Minibinder design against a gamma-glutamylcyclotransferase family protein

The starting design was a 73-residue helical minibinder that lay with its third helix against a gamma-glutamylcyclotransferase family protein from Desulfolutivibrio sulfodismutans. All structures and binding outcomes here came from computation, and none was measured.

Target sequence: MTGDGEAPTLIFVYGTLRRGFCNHHLVRRAGFLGRGETVERLVMHVAGQIPFVHAAEAAYPIVGEVYAVDAATLAALDRLEDHPHWYVRTLATIRMEDGRDLAAQIYLCRRPEGRRAPGGDYAGLPGIL

Starting design: MLKELKELREELKEVVEQSGGDEFYKRILKRYEEGLEEHIKSGSKKPSPEFERLTRRVRSFVNNFFWLLKRQQ

This is the structural model for those sequences.
């Protein structure tokens, strides 16, 4: 009864929540599980400096990091991403660098815009400051 | 509240300028200005839920832009 509501949620982050980006402070104290990429092929678009990942095209894996977050942190992330109005939190399989496959939540956009990225690693994209 | 909303408008204008007139940021600025105008016209002390959500999104975009810009220096 009591333990189910307090189990951590695994969150896969690919953009501004990643280490070295402006929103990382929101997950800084969460349990870091490692770097990985989505097993499902998705597509990233970039508008301004903002990444938008969506499932409209099966293009490439999305590169990111997995964190175990508590309910308070999850609420803060949902607020940041304006879930479910702007980004929708969706379950995905993440192939971790250490070989594990983890089920983690990823924020996918409803209405992506901007230019299609040539790959799924926001940190290495041309045109990102 | 209104002061902070107007300050955010000015920060977003700066993002548009520093981005070289990027079309995404220009569209967001237009949407934000329309929402701010509607809020002022309403006479309400508090923004609508929709405008409040837009404001948070804009704050996030502005913060991200300047973070990345500062990181380059």
């Amino acid at each position: 009864m009591t333990g189910d509501g307090e189990a951590p949620t695994l969150i896969f982050v690919y953009g501004t929540l990643r280490r070295g980006f402006c929103n990382h402070h929101l997950v800084r104290r969460a349990g870091f599980l490692g770097r990985g990429e989505t097993v499902e092929r998705l597509v990233m678009h970039v508008a301004g400096q903002i990444p938008f990942v969506h499932a409209a095209e099966a293009a490439y894996p999305i590169v990111g990091e997995v964190y175990a977050v508590d309910a308070a942190t999850l609420a803060a992330l949902d607020r940041l991403e304006d879930h479910p109005h702007w980004y929708v939190r969706t379950l995905a399989t993440i192939r971790m660098e250490d070989g594990r496959d983890l089920a983690a939540q990823i924020y996918l956009c409803r209405r992506p815009e901007g230019r299609r990225a040539p790959g799924g690693d926001y940190a290495g994209l041309p045109g990102i400051l | 509240m209104l002061k902070e909303l107007k300050e955010l408008r000015e920060e977003l204008k700066e993002v548009v300028e520093q981005s070289g007139g990027d079309e995404f940021y220009k569209r967001i600025l237009k949407r934000y200005e329309e929402g701010l105008e509607e809020h002022i016209k309403s006479g309400s002390k508090k923004p609508s839920p929709e405008f409040e959500r837009l404001t948070r999104r804009v704050r996030s975009f502005v913060n991200n832009f300047f973070w990345l810009l500062k990181r380059q220096q």

Along that helix, binder Arg53 and Arg57 formed salt bridges with target Asp82. Binder Phe61 and Asn64 met target Ile50, while binder Trp67, Leu68 and Arg71 gathered around target Phe21. From the second helix, binder Phe24 and Tyr25 covered target Ala47 to Gln49, and binder Arg27 paired with target Glu113. Each candidate was made from the best design so far, called the reference, and compared with it.

Candidate 1. The variant with leucine 36 to glutamate, asparagine 64 to valine and leucine 68 to tryptophan behaved as an improved binder in the prediction. Binder Val64 kept the packing on target Thr16, Cys22 and Ile50 but gave up a hydrogen bond to the Gln49 backbone. Binder Trp68 stayed on target Gln49, exchanged Phe21 and Leu129 for Ile128, and hydrogen-bonded to the backbone of Gly127 and Ile128. Binder position 36 had no lasting contact before or after. The new bonds may have helped, though this candidate could not separate the edits. All three were carried forward.

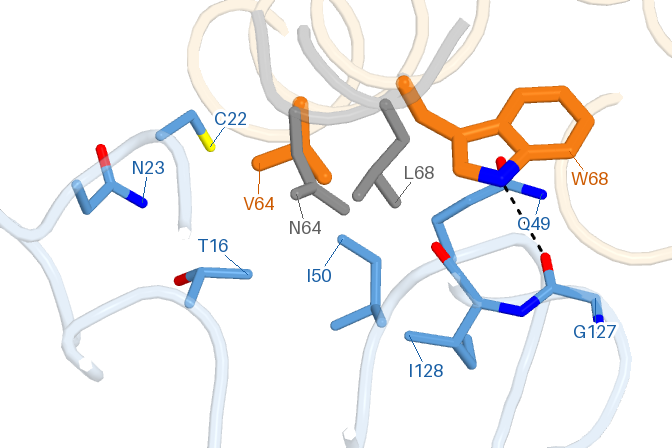
Asparagine 64 to valine and leucine 68 to tryptophan, with old side chains gray, new ones orange, and target residues including Cys22, Gln49, Ile50 and Ile128 blue. Here and below, any dashes link polar atoms that lie close in one sampled model; the text counts only contacts that most of the models share.

Candidate 2. Against the reference, threonine 55 to valine likely tied on predicted binding. Neither residue made steady contact with the target, which probably explains why replacing a hydroxyl with a methyl mattered little. The edit was not kept.

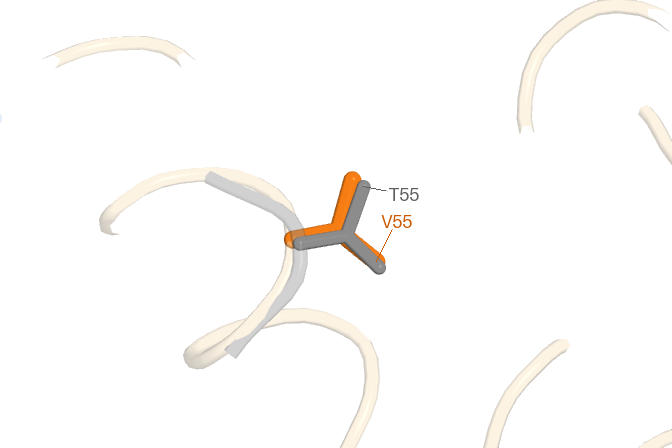
Threonine 55 to valine, with no target residue near enough to draw.

Candidate 3. After arginine 53 to lysine, valine 64 to isoleucine and phenylalanine 65 to leucine, predicted binding was greatly reduced. In the reference, binder Arg53 paired with target Asp82, binder Val64 sat against target Thr16, Cys22 and Ile50, and binder Phe65 only grazed target Gln49. The candidate could not be placed reliably on the target, so no new contacts explained why these conservative edits cost so much. They were dropped.

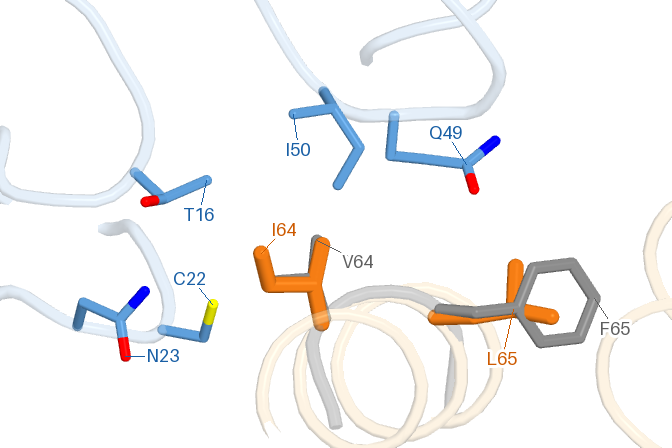
Valine 64 to isoleucine and phenylalanine 65 to leucine, near target Thr16, Cys22, Gln49 and Ile50.

Candidate 4. With aspartate 22 to leucine and valine 64 to leucine, the binder was predicted to bind far less tightly. Binder position 22, in a loop, stayed at the fringe of the interface. Binder Leu64 added contact with target Gln49, and binder Phe24 reached target Ile50 and Trp86. However, binder Tyr25 and Trp68 lost their hydrogen bonds to the backbone of target Gln49 and Gly127, respectively. The larger leucine at 64 may have shifted the binder enough to break them. The reference stood.

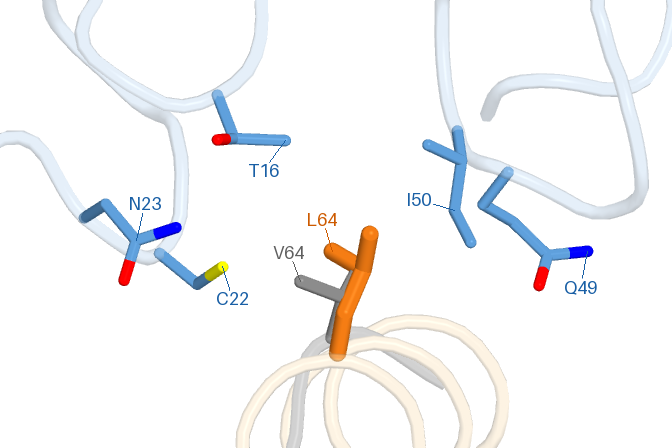
Valine 64 to leucine, among target Thr16, Cys22, Gln49 and Ile50.

Candidate 5. Our model suggested that valine 64 to asparagine with tryptophan 67 to phenylalanine hindered recognition of the target. Binder Asn64 recovered its bond to the target Gln49 backbone but left Thr16, and the smaller ring at binder 67 no longer reached target Gly20. Binder Arg71 gained a bond to that glycine's backbone, while binder Tyr25 lost one to target Gln49. Partly burying a polar amide may have cost more than its bond returned, though either edit could have been responsible. Neither was kept.

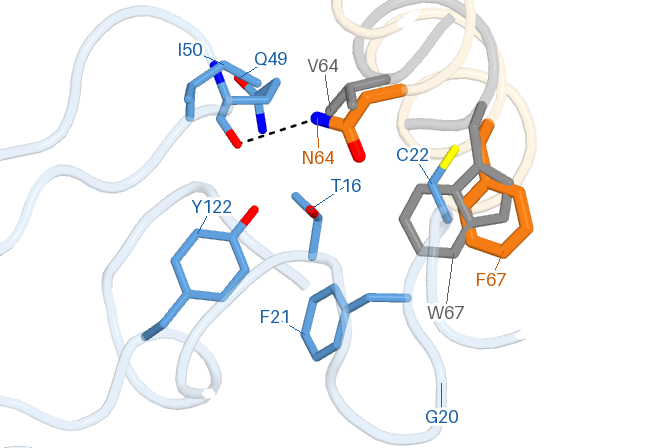
Valine 64 to asparagine and tryptophan 67 to phenylalanine, with target Thr16, Gly20, Phe21, Cys22 and Gln49.

Candidate 6. The variant with phenylalanine 61 to tyrosine and tryptophan 67 to serine behaved as an improved binder in the model. Binder Tyr61 held target Ile50 but left Trp86, and binder Ser67 kept target Cys22 while releasing Gly20 and Phe21. The gains lay nearby: binder Val64 reached target Gln49, and binder Arg71 settled against target Phe21 and hydrogen-bonded to the Ile128 backbone. Removing the bulky indole perhaps made room for the arginine one helical turn away, but neither edit was tested alone. Both entered the reference.

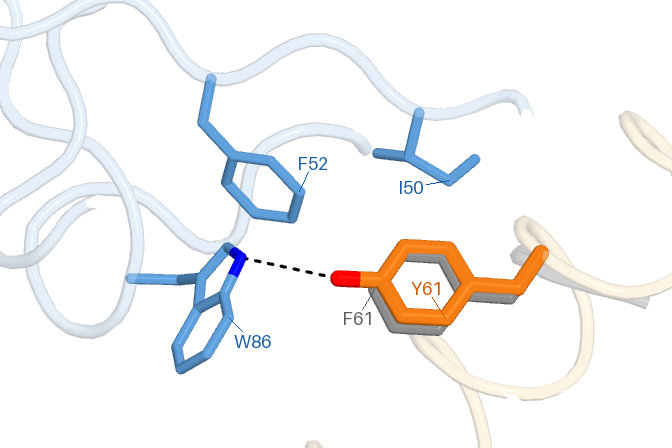
Phenylalanine 61 to tyrosine, beside target Ile50, Phe52 and Trp86.

Candidate 7. Against the reference, arginine 57 to valine likely lost on predicted binding. The arginine had formed a salt bridge with target Asp82 and rested on Trp86, whereas valine touched only target His83. A short, neutral side chain presumably lacked both the reach and the charge for this patch. Binder Arg57 stayed.

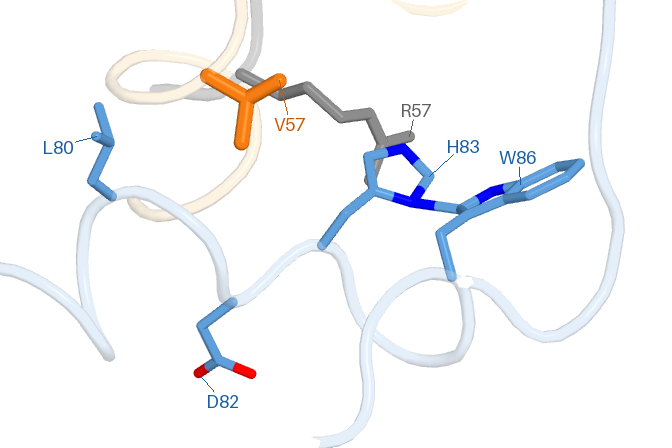
Arginine 57 to valine, near target Asp82, His83 and Trp86.

Candidate 8. After tryptophan 68 to valine, computed binding fell sharply. Valine still touched target Gln49 and Ile128 but made neither backbone hydrogen bond to Gly127 and Ile128. Binder Gln72 moved its bond from target Leu129 to Gly127, and binder Arg71 gained one to target Gly20. These adjustments apparently could not replace the broad surface and bonds of tryptophan, which was retained.

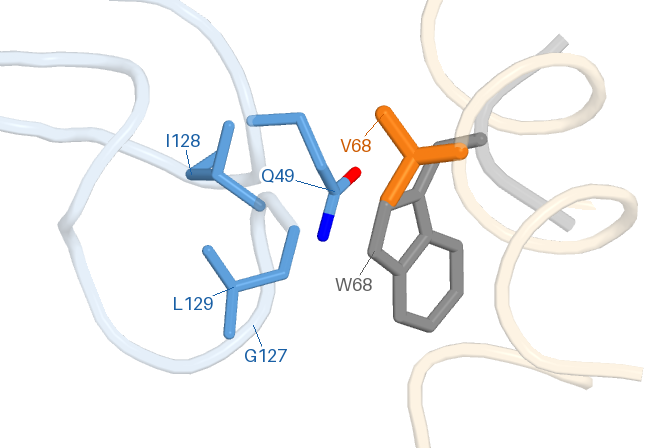
Tryptophan 68 to valine, with target Gln49, Gly127, Ile128 and Leu129.

Candidate 9. With tyrosine 25 to lysine and arginine 53 to leucine, the binder was expected to bind far less tightly. Binder Tyr25 had lain on target Gly48 and hydrogen-bonded to both the backbone and side chain of Gln49, while binder Arg53 had engaged target Asp82 and His85. No dependable bound arrangement emerged, so the new contacts were unknown. Disturbing two separate anchors at once was a plausible cause. Both edits were discarded.

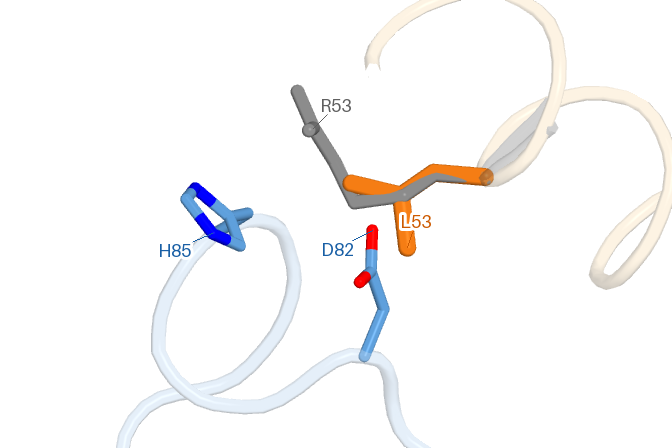
Arginine 53 to leucine, laid onto the earlier design's pose beside target Asp82 and His85.

Candidate 10. Our model suggested that serine 60 to asparagine enhanced recognition of the target. Serine had only brushed target Asn23 and Leu80, whereas asparagine hydrogen-bonded to the first and packed against the second. The longer, neutral amide seemed to span a gap that the hydroxyl could not. This lone edit accounted for the gain and was carried forward.

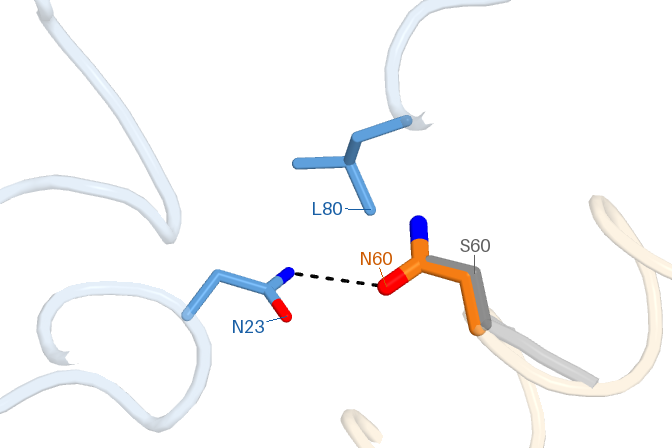
Serine 60 to asparagine, beside target Asn23 and Leu80.

Candidate 11. The variant with arginine 27 to glutamine, tyrosine 61 to leucine and arginine 71 to phenylalanine was modelled as a severely compromised binder. Binder Gln27 lost the salt bridge to target Glu113, although binder Leu61 still met target Ile50. Binder Phe71 rested on target Leu129, giving up Phe21 and the Ile128 backbone bond, and binder Gln72 lost its bond to target Leu129. The missing polar links probably contributed, in unknown shares. The reference was unchanged.

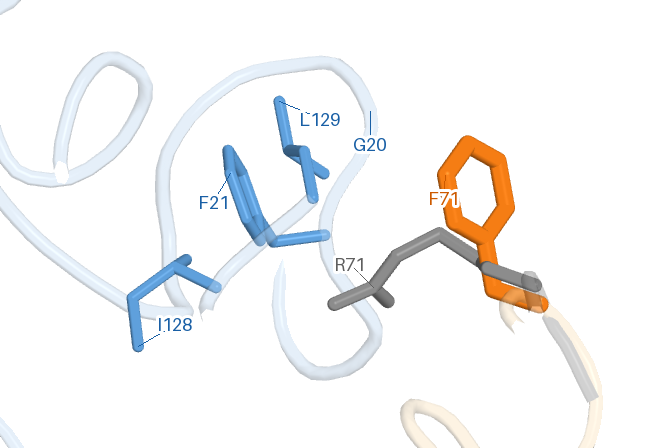
Arginine 71 to phenylalanine, among target Gly20, Phe21, Ile128 and Leu129.

Candidate 12. Against the reference, tryptophan 68 to leucine likely lost on computed binding. The restored starting residue touched target Phe21, Gln49 and Ile128 but lacked the backbone bonds to Gly127 and Ile128. Binder Arg71 switched its bond from target Ile128 to Gly20, and binder Gln72 lost its bond to target Leu129. This isolated reversal suggested that tryptophan helped hold the target's C-terminal tail for its neighbors too. It was not adopted.

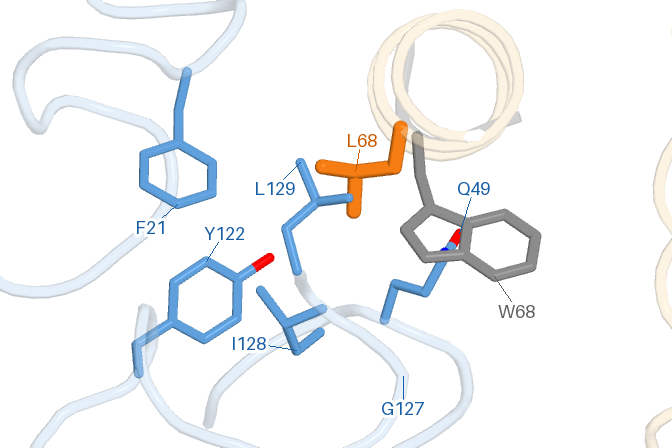
Tryptophan 68 to leucine, with target Phe21, Gln49, Gly127 and Ile128.

Candidate 13. After tyrosine 25 to tryptophan, asparagine 60 to glutamate and arginine 71 to glutamine, predicted binding was much weaker. Binder Trp25 only skimmed target Gly48 and Gln49, without tyrosine's hydrogen bonds. Binder Glu60 kept target Leu80 but lost the bond to Asn23, and binder Gln71 left target Phe21 and Ile128, scarcely reaching Gly20. Every edited site lost hydrogen bonding, so none could be singled out. The edits were dropped.

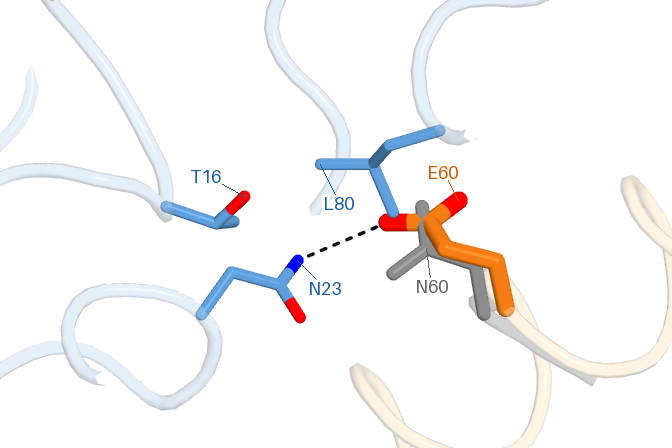
Asparagine 60 to glutamate, near target Thr16, Asn23 and Leu80.

Candidate 14. With phenylalanine 24 to leucine, tyrosine 25 to leucine and tyrosine 61 to glutamine, the modelled binder appeared to bind far less tightly. Binder Leu24 still met target Ala47, Phe52 and Glu113, and binder Gln61 still met target Ile50. Binder Leu25, lacking a hydroxyl, lost the bonds to target Gln49, and binder Arg27 parted from target Glu113. A loosened second helix was one possible cause, alongside the loss of aromatic surface. The reference stood.

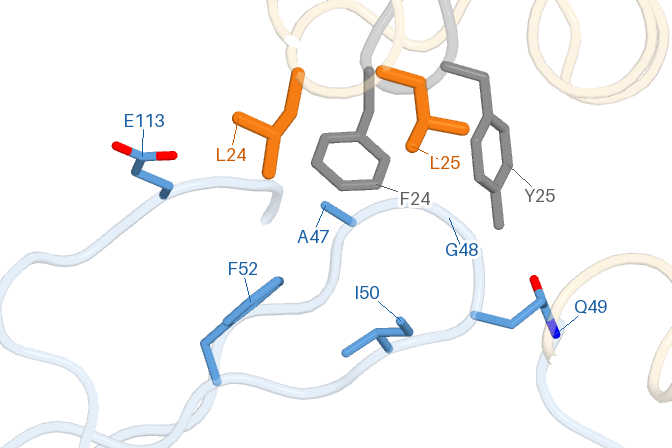
Phenylalanine 24 to leucine and tyrosine 25 to leucine, by target Ala47, Gly48, Gln49, Phe52 and Glu113.

Candidate 15. Our model suggested that arginine 53 to leucine with arginine 71 to leucine strongly hindered recognition. Binder Leu53 touched target Asp82 without a salt bridge and lost His85. Binder Leu71 left target Phe21 and Ile128 for a faint contact with Leu129. Leucine offers neither charge nor side-chain hydrogen bonds, which may have mattered at either site. Both arginines stayed.

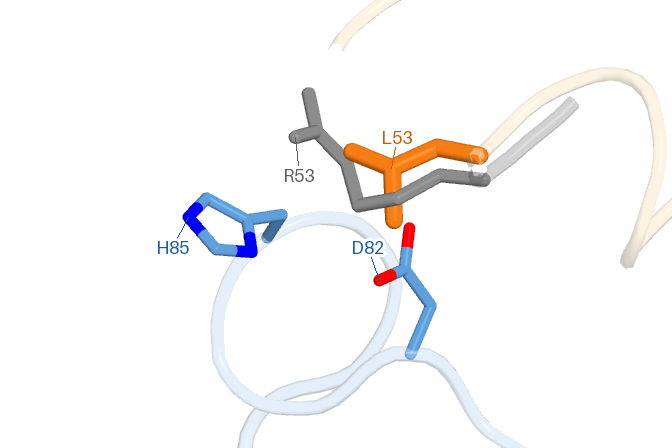
Arginine 53 to leucine, beside target Asp82 and His85.

Candidate 16. The variant with serine 67 to histidine and tryptophan 68 to tyrosine behaved as a compromised binder in the prediction. Binder His67 added contact with target Phe21. Binder Tyr68 lay against target Gln49 and Gly127 but made neither of tryptophan's backbone bonds, so its hydroxyl seemed a poor substitute for the indole NH. Binder Tyr25 also lost a bond to target Gln49, and binder Arg71 traded target Ile128 for Gly20. The effects of the two edits were not separated, and neither was kept.

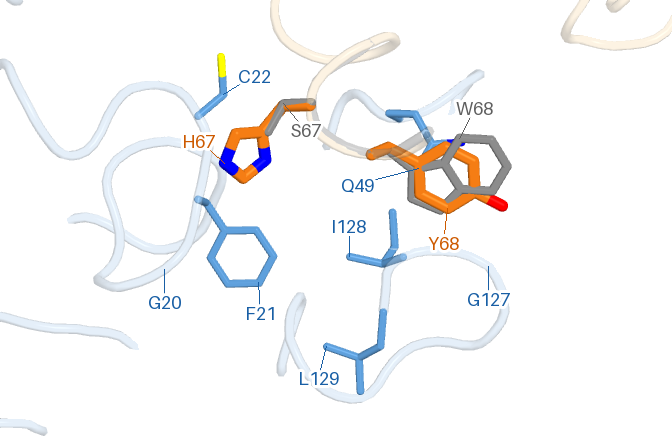
Serine 67 to histidine and tryptophan 68 to tyrosine, with target Phe21, Cys22, Gln49, Gly127 and Ile128.

Candidate 17. Against the reference, tryptophan 68 to phenylalanine likely lost on predicted binding. The ring touched target Phe21, Gln49, Tyr122 and Ile128, but the hydrogen bonds from binder positions 68, 71 and 72 to the target's tail disappeared. Aromatic packing alone seemed insufficient, and tryptophan stayed.

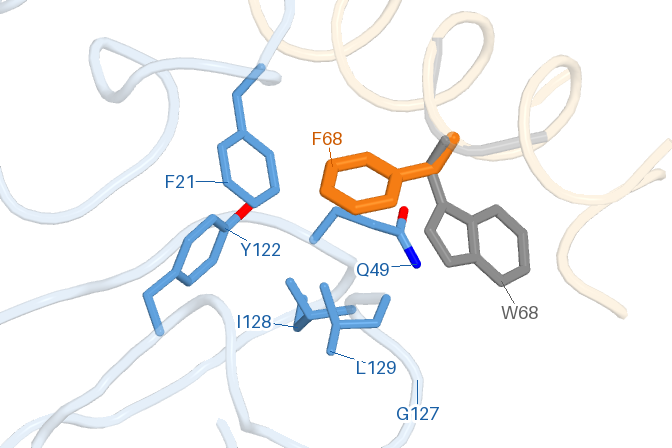
Tryptophan 68 to phenylalanine, among target Phe21, Gln49, Tyr122 and Ile128.

Candidate 10 was the best design overall, with a confidently modelled interface and far better predicted binding than the start. It carried leucine 36 to glutamate, serine 60 to asparagine, phenylalanine 61 to tyrosine, asparagine 64 to valine, tryptophan 67 to serine and leucine 68 to tryptophan.

Final design: MLKELKELREELKEVVEQSGGDEFYKRILKRYEEGEEEHIKSGSKKPSPEFERLTRRVRNYVNVFFSWLKRQQ

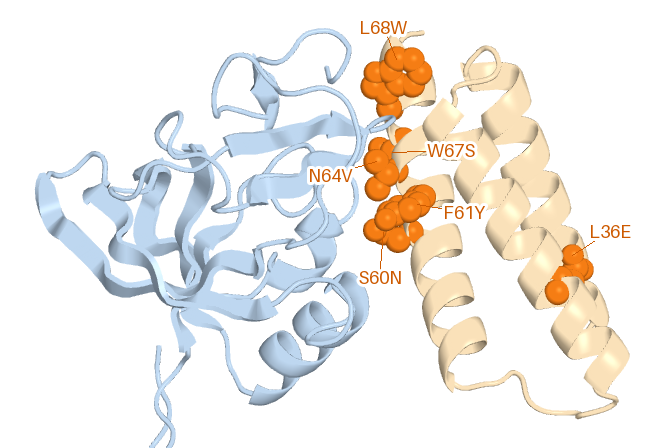
The whole final complex, with the target pale blue, the binder pale orange, and side chains that differ from the start as orange spheres.

On the evidence of single edits, the predictions favored tryptophan at binder 68 to pack on target Gln49 and bond to the Gly127 and Ile128 backbone, asparagine at binder 60 to reach target Asn23 and Leu80, and a long arginine at binder 57 beside target Asp82 and Trp86. In the final model, that arginine kept only its packing on Trp86, while binder Arg53 and Arg56 paired with the aspartate.

Less directly, combined edits favored compact, nonpolar valine at binder 64 against target Thr16, Cys22 and Ile50, with tyrosine at binder 61 and a small serine at 67. They also favored aromatic binder Phe24 and Tyr25, the latter bonded to target Gln49, and arginines at binder 27, 53 and 71, facing target Glu113, Asp82 and the Ile128 backbone, respectively. The predictions disfavored every smaller residue tried at 68, valine most of all, and combinations that enlarged position 64 or traded the binder's polar links for hydrophobic contact.